A glutamate in an exposed loop marked this site on small ribosomal subunit protein bS16 from the Parcubacteria group. Beside it lay a pair of isoleucines and a nearby helical surface of leucines and lysine. The binder was a 120-residue nanobody. All structures and effects on binding described here were computed, and none was tested experimentally.

Target sequence: MLIIRLQRVGRTNDPNYRLVVLDSKRAAKSGNFLEILGSYDPRKKRVALKNEQIKSWLLKGAQVSDTAHNLLVNAKIIESAKINVVKPPKKAAAAEAPKVT

Starting nanobody: QVQLVESGGGLVQAGGSLRLSCAASGSIGIIDTMGWYRQAPGKQREVVATSDIYGNTDYADSVKGRFTISRDNDKNTVDLQMNNLKPEDTADYYCRASLRANPRISLIYWGQGTQVTVSS

Folding the sequences together gives this model.
């Protein structure tokens, strides 16, 4: 199964991310990926994405992790609803999410 | 790979008319929304008109009554008939298409743009 997701790089106090496509059946622990699709630096708010390559993988049926999904929506590469990737603590859940139609 | 090709731009006197056309080609799936956007010098790109696959249309307030969008789903084309053109309509005009990749995700494609200049 093909998946597009953010992969953390830079282990010392300066986290950066790269967007990658990988085969989830083969890339369990080694971080093996098929292609680098871009980079994301949240501290400098820099995004660099390979637009056409991302679209090509999506047309091939690649799935997208929630955080990668929102990144692609924000970059206007795809149209879709954003996914809530920050969840409140379960002990403090006071509000109900509406059902989506 | 999907490509959008615009045509029909040019120079026209105020009060005149132009018709823009955009054709989508390549390995085309289902196109949800097609539309026209424009960018004047020193301004941000703005929506002009859109048409969805069901024929619903939407227009910027500044062009309502003067511009008409029409779509041919068989040819995958979208046209913009621009009447009573004003100097303020001078801009680069871009075709945009939204192509469904799966039930939740559509891919956004842009044309290269065509220049429209309206002289006084």
């Amino acid at each position: 199964m093909l998946i597009i997701r953010l992969q953390r790089v830079g282990r010392t106090n300066d986290p950066n991310y790269r967007l990658v496509v990988l085969d989830s059946k083969r890339a369990a622990k080694s971080g093996n990926f098929l292609e680098i699709l871009g980079s994301y630096d949240p501290r400098k708010k820099r995004v660099a994405l390979k637009n056409e390559q991302i679209k090509s993988w999506l047309l091939k049926g690649a799935q997208v992790s929630d955080t990668a999904h929102n990144l692609l929506v924000n970059a206007k590469i795809i149209e879709s609803a954003k996914i809530n990737v920050v969840k409140p603590p379960k002990k403090a859940a006071a509000a109900e999410a509406p059902k989506v139609t | 790979q999907v490509q959008l090709v615009e045509s029909g731009g040019g120079l026209v006197q105020a009060g005149g008319s132009l018709r823009l056309s955009c054709a989508a080609s390549g390995s085309i799936g289902i196109i949800d929304t097609m539309g026209w956007y424009r960018q004047a010098p020193g301004k941000q790109r703005e929506v002009v008109a859109t048409s969805d696959i069901y024929g619903n249309t939407d227009y910027a307030d500044s062009v309502k009554g003067r511009f008409t969008i029409s779509r041919d789903n068989d040819k995958n084309t979208v046209d913009l008939q621009m009447n009573n053109l004003k100097p303020e309509d001078t801009a680069d005009y871009y075709c945009r298409a939204s192509l469904r990749a799966n039930p939740r995700i559509s891919l956004i494609y842009w044309g290269q743009g065509t220049q429209v200049t309206v002289s006084s």

Residues are numbered sequentially along each chain, without an antibody numbering scheme. The nanobody met the target through CDR3, where every mutation below was made. Its main partners on the target were the loop from Lys76 to Ser80, including that glutamate, Glu79, and the helical residues Lys55, Leu58, Leu59 and His69. Each variant was compared with its parent, the best design up to that point.

The first variant changed serine 106 to glutamine. The serine formed a backbone-to-backbone hydrogen bond with the target's Glu79. With glutamine introduced, predicted affinity fell. The variant could not be placed confidently on the target, and a bond made by the main chain did not explain why this side chain mattered.

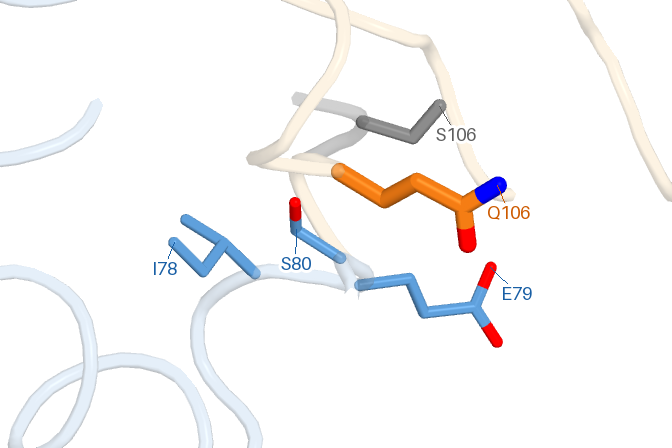
Serine 106 to glutamine, overlaid on the parent's pose near Ile78, Glu79 and Ser80, with the old side chain gray, the new one orange and target residues blue. In every panel, a dashed line is a polar contact in that particular model; the text counts only contacts that most of the models share.

Next came isoleucine 108 to aspartate. The isoleucine packed along the target's Lys76, Ile77, Ile78 and Glu79, while its backbone hydrogen-bonded to Lys55 and to the backbone of Ile77. The mutation left the nanobody a weaker binder in the prediction, with no reliable pose. A short, charged side chain was probably a poor substitute for hydrocarbon against this stretch of loop.

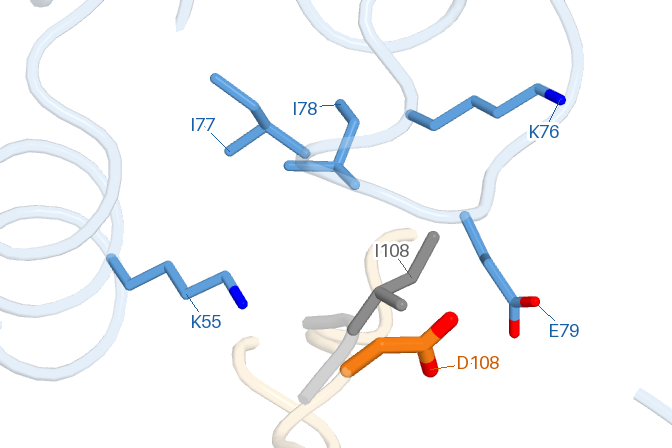
Isoleucine 108 to aspartate, with the target's Lys55 and Lys76 through Glu79.

One variant combined isoleucine 105 to threonine with isoleucine 108 to glutamine. Ile105 rested against the target's His69 and Ile78, and Ile108 lay along the loop. Relative to the parent, computed affinity decreased sharply, and the binding geometry became uncertain. Both mutations made a hydrophobic contact more polar, a plausible cause, though their effects could not be separated.

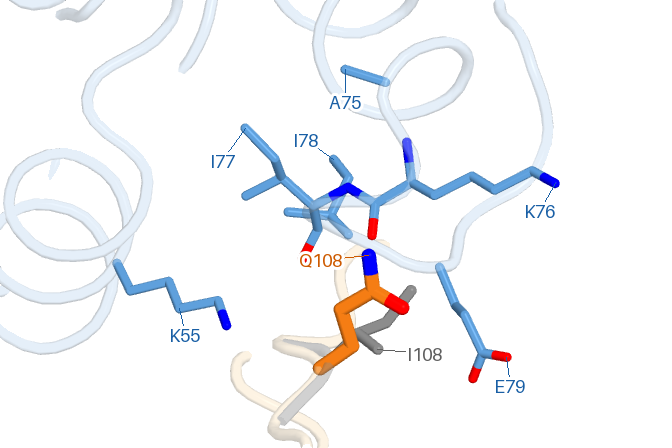
Isoleucine 108 to glutamine, overlaid on the parent's pose beside Lys55 and Ala75 through Glu79.

Tyrosine 109 to glutamate replaced a ring that packed against the target's Lys55. With glutamate in place, modelled affinity fell steeply. No trustworthy pose emerged. Although glutamate can pair with lysine, the result suggested that a broad ring against the lysine's hydrocarbon stem was worth more than an opposite charge.

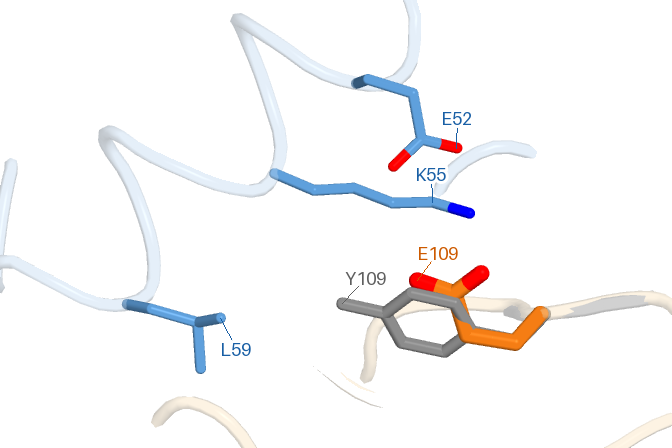
Tyrosine 109 to glutamate, overlaid on the parent's pose near Glu52, Lys55 and Leu59.

Arginine 104 to threonine altered a residue whose backbone hydrogen-bonded to the target's Ser80. The nanobody was predicted to be about as good a binder as before, and the parent was retained. Threonine made the same bond, which presumably needed neither the length nor the charge of arginine.

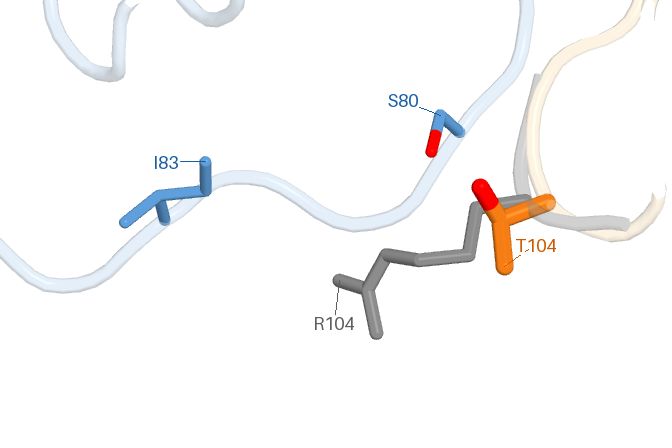
Arginine 104 to threonine, with the target's Ser80 and Ile83.

Alanine 101 to leucine was tried together with arginine 104 to asparagine. The alanine only grazed the target's Leu58 and Leu59, and the arginine held Ser80 through its backbone. Predicted affinity increased, and this variant became the parent. Leu101 now packed against both target leucines, while Asn104 kept the bond to Ser80. Fuller coverage of the hydrophobic helix face was the likeliest explanation, although neither mutation was tried alone.

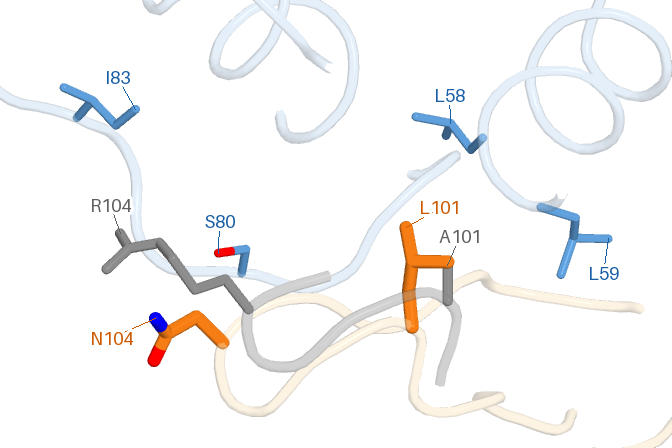
Alanine 101 to leucine and arginine 104 to asparagine, with the target's Leu58, Leu59, Ser80 and Ile83.

Leucine 107 to valine shortened a side chain that lay against the target's Lys55, Leu58 and Leu59. With valine introduced, computed affinity dropped a long way. Val107 still touched Lys55 and Leu58 but no longer reached Leu59, and the neighboring Ile108 lost its packing on Lys76. Leucine's reach apparently helped to seat this whole segment of CDR3.

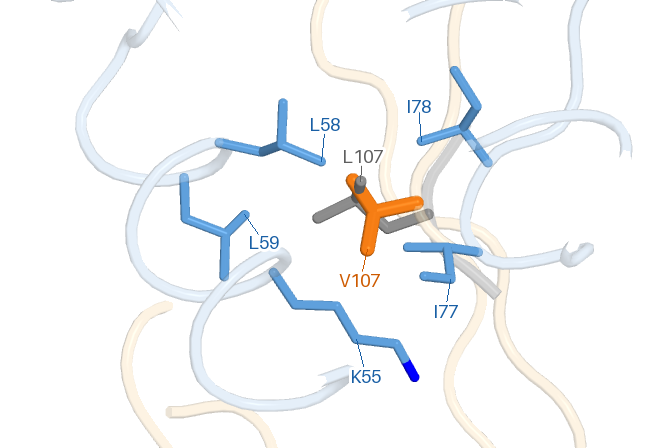
Leucine 107 to valine, with the target's Lys55, Leu58, Leu59, Ile77 and Ile78.

Serine 106 to valine returned to the residue that paired its backbone with the target's Glu79. This left a much weaker binder by prediction, and one the modelling could not position with confidence. Valine branches close to the main chain and offers nothing polar to an acidic neighbor, either of which may have counted against it.

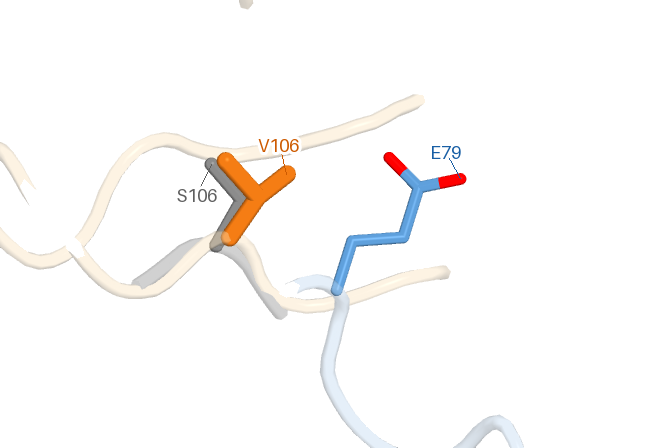
Serine 106 to valine, with the target's Glu79.

The following variant changed serine 98 to valine. The serine had hydrogen-bonded to the target's Glu79 in the starting design but made only a glancing contact in the current parent. Expected affinity decreased greatly. Valine also scarcely met Glu79, so the contacts did not account for the loss. It may have added bulk near the backbone without reaching far enough to pack.

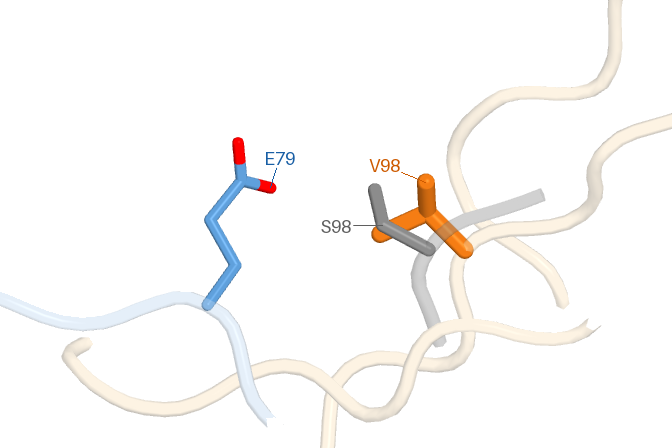
Serine 98 to valine, with the target's Glu79.

Leucine 99 to phenylalanine was paired with isoleucine 105 to glycine. Leu99 just brushed the target's Leu59, whereas Ile105 packed on His69 and Ile78. With both introduced, predicted affinity fell heavily, and no dependable pose was found. Glycine removes all side-chain packing and loosens the backbone, which made it the natural suspect, but this variant alone could not assign the blame.

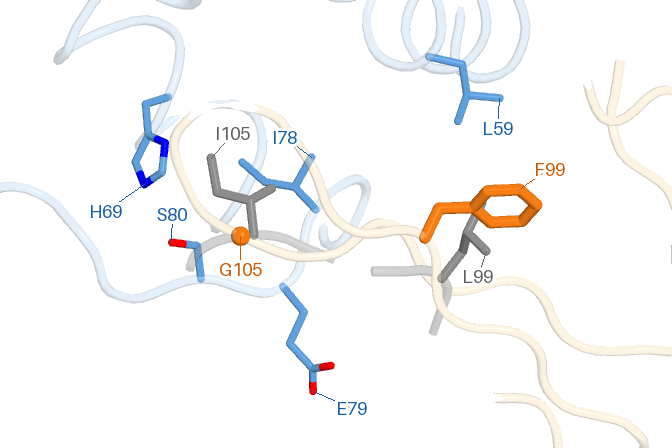
Leucine 99 to phenylalanine and isoleucine 105 to glycine, with the target's Leu59, His69 and Ile78 through Ser80.

Isoleucine 105 to threonine appeared again, this time with isoleucine 108 to lysine. The original side chains flanked the target's Ile78, with Ile105 also meeting His69 and Ile108 running along the loop. The pair left the nanobody a far weaker binder in the model, with its placement unresolved. Lost hydrophobic packing was again a likely cause, and a lysine near the target's Lys55 and Lys76 could have added repulsion.

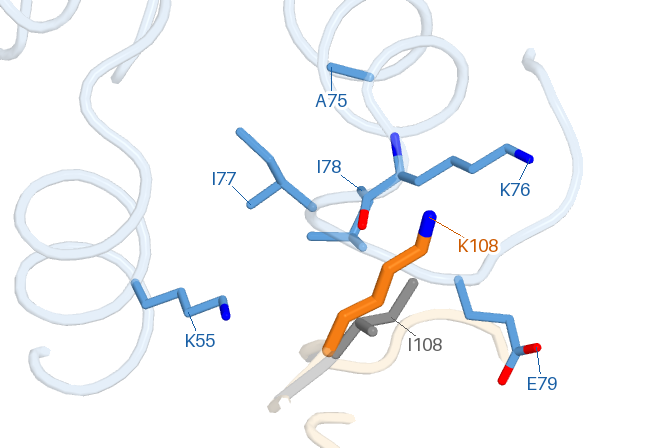
Isoleucine 108 to lysine, overlaid on the parent's pose beside Lys55 and Ala75 through Glu79.

Leucine 107 to histidine put a polar ring where leucine had contacted the target's Lys55, Leu58 and Leu59. Against the parent, computed affinity decreased substantially. The model gave no firm arrangement for the complex. Together with the valine result, this suggested that the position needed both the reach and the nonpolar character of leucine.

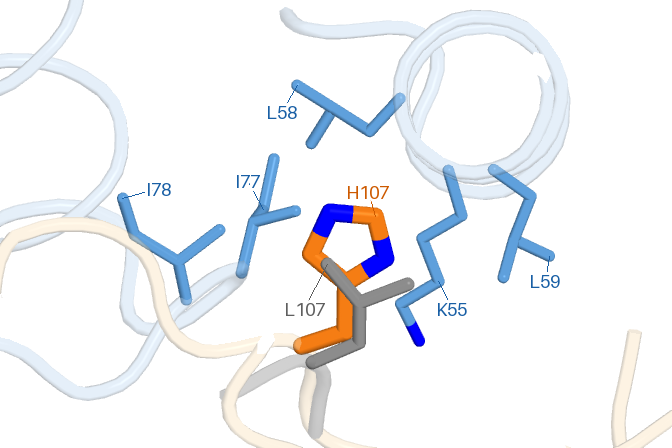
Leucine 107 to histidine, overlaid on the parent's pose near Lys55, Leu58, Leu59, Ile77 and Ile78.

Serine 106 to arginine was another mutation at the backbone pairing with the target's Glu79. With arginine introduced, predicted affinity rose, and the mutation was carried forward. The backbone bond persisted and no salt bridge appeared, so the gain could not be traced to a new contact. A general attraction between the positive side chain and Glu79 would fit, since neutral glutamine and valine had both fared worse than serine.

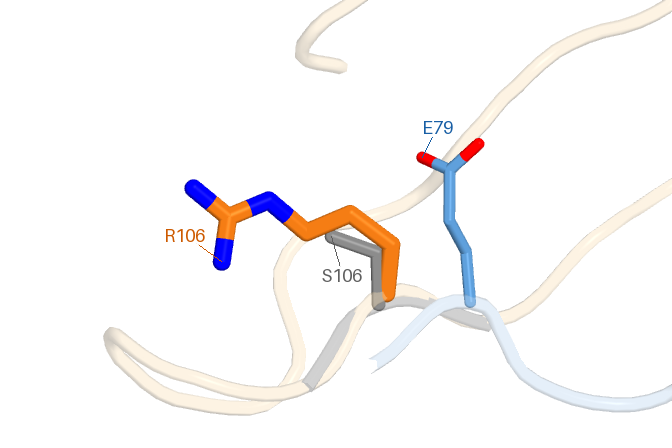
Serine 106 to arginine, with the target's Glu79.

Serine 98 to leucine enlarged a residue that was hardly in contact with the target's Glu79. It left the nanobody a stronger binder in the prediction and gave a new parent. Leu98 packed against Glu79, probably because it branches farther from the backbone than valine and could reach the glutamate's hydrocarbon portion. The gain came even though the nanobody's Arg96 lost its salt bridge to Glu79 and its framework Gln1 stopped packing on the target's Ser56.

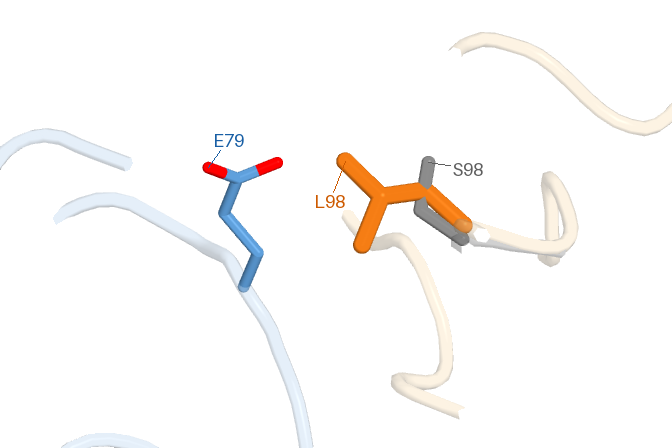
Serine 98 to leucine, with the target's Glu79.

Asparagine 104 to threonine revisited the residue whose backbone bonded to the target's Ser80. Modelled affinity was essentially maintained, and the parent stayed. So did the hydrogen bond. Threonine had now matched both arginine and asparagine here, indirect evidence that Leu101 had supplied the earlier gain.

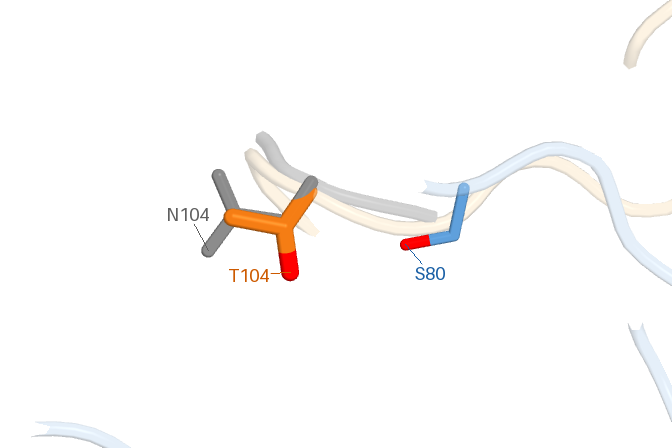
Asparagine 104 to threonine, with the target's Ser80.

Leucine 99 to phenylalanine was then made on its own, at a position only lightly touching the target's Leu59. With the ring introduced, predicted affinity held steady, and the mutation was not kept. Phe99 did pack against Leu59, but the added contact brought no clear benefit. Its tolerance here, albeit in a later parent, pointed to Gly105 as the trouble in the earlier pair.

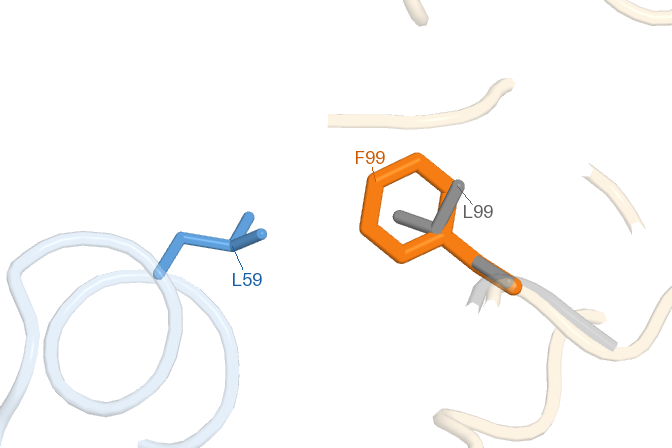
Leucine 99 to phenylalanine, with the target's Leu59.

Tyrosine 109 to tryptophan enlarged the ring resting on the target's Lys55. The result was a weaker binder by computation. Trp109 still packed on Lys55, but the nanobody's Leu107 lost contact with that lysine and its Leu101 came away from the target's Leu59. The bigger ring seemed to hold its own place at its neighbors' expense.

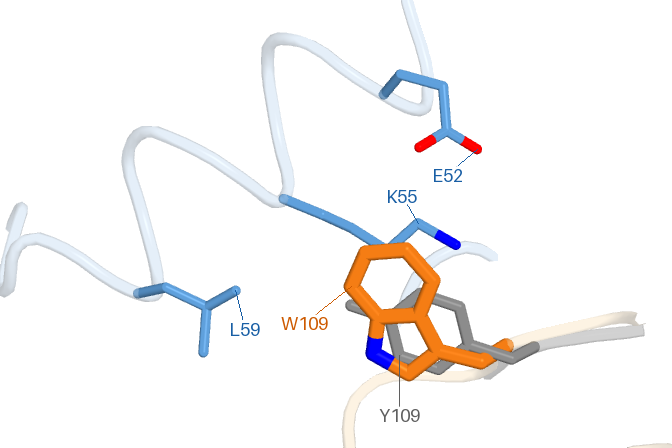
Tyrosine 109 to tryptophan, with the target's Glu52, Lys55 and Leu59.

Asparagine 104 to arginine was combined with arginine 106 to lysine. These residues used their backbones to bond to the target's Ser80 and Glu79, respectively. Expected affinity was about level with that of the parent, which was kept. Both bonds survived, consistent with a permissive position 104 and with lysine supplying the same positive charge as arginine at 106.

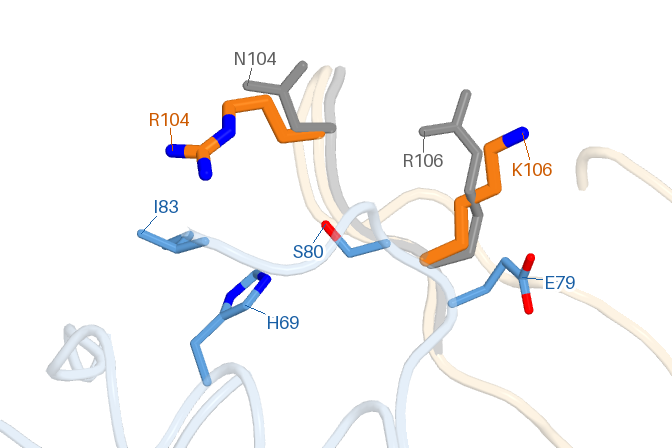
Asparagine 104 to arginine and arginine 106 to lysine, with the target's His69, Glu79, Ser80 and Ile83.

Arginine 96 to phenylalanine changed a residue that by now had no stable contact with the target. With phenylalanine introduced, predicted affinity fell sharply. Phe96 made no lasting contact either, and Arg106 even gained a salt bridge to Glu79, so the contacts left the loss unexplained. Arg96 may have supported the shape of CDR3 or contributed useful charge from a distance.

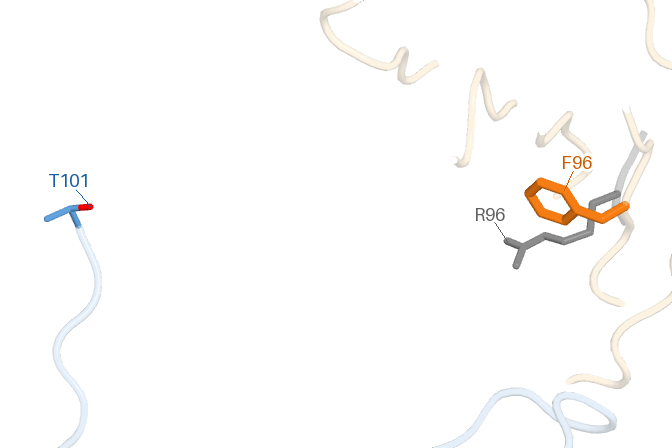
Arginine 96 to phenylalanine, with the target's Thr101.

The best design overall carried serine 98 to leucine, alanine 101 to leucine, arginine 104 to asparagine and serine 106 to arginine. It was predicted to bind far better than the starting nanobody, and its interface was modelled with confidence. Outside CDR3, its Gln1 hydrogen-bonded to the backbone of the target's Glu52.

Final nanobody: QVQLVESGGGLVQAGGSLRLSCAASGSIGIIDTMGWYRQAPGKQREVVATSDIYGNTDYADSVKGRFTISRDNDKNTVDLQMNNLKPEDTADYYCRALLRLNPNIRLIYWGQGTQVTVSS

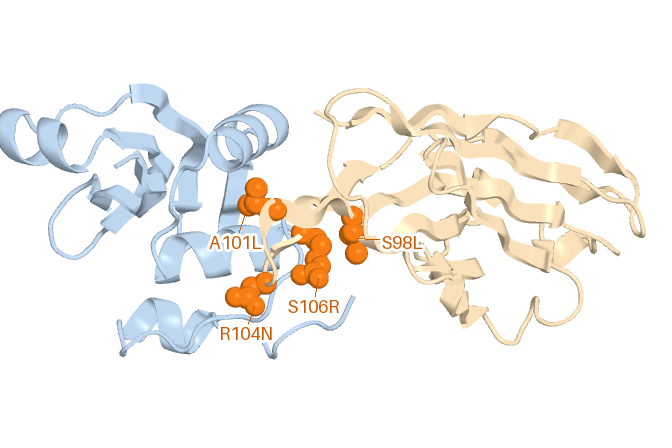
The whole final complex, with the target pale blue, the nanobody pale orange and the side chains that differ from the start as orange spheres.

For this target, the predictions favored a CDR3 that made backbone hydrogen bonds to Ile77, Glu79 and Ser80, with well-fitted hydrophobic side chains around them. On the nanobody, that meant leucines at 101 and 107 against the target's Leu58 and Leu59, isoleucines at 105 and 108 around its Ile78, and tyrosine at 109 on its Lys55. Near the target's Glu79, they favored leucine at 98 and a positive side chain at 106. Position 104 accepted arginine, asparagine or threonine, and 99 accepted leucine or phenylalanine.

The predictions disfavored polar or charged replacements at 107 and 108, and every variant that gave up Ile105, although that residue was never mutated alone. They also argued against valine at 98, 106 or 107, glutamine at 106, and glutamate or tryptophan at 109. Arg96 appeared worth keeping even when it made no stable contact with the target.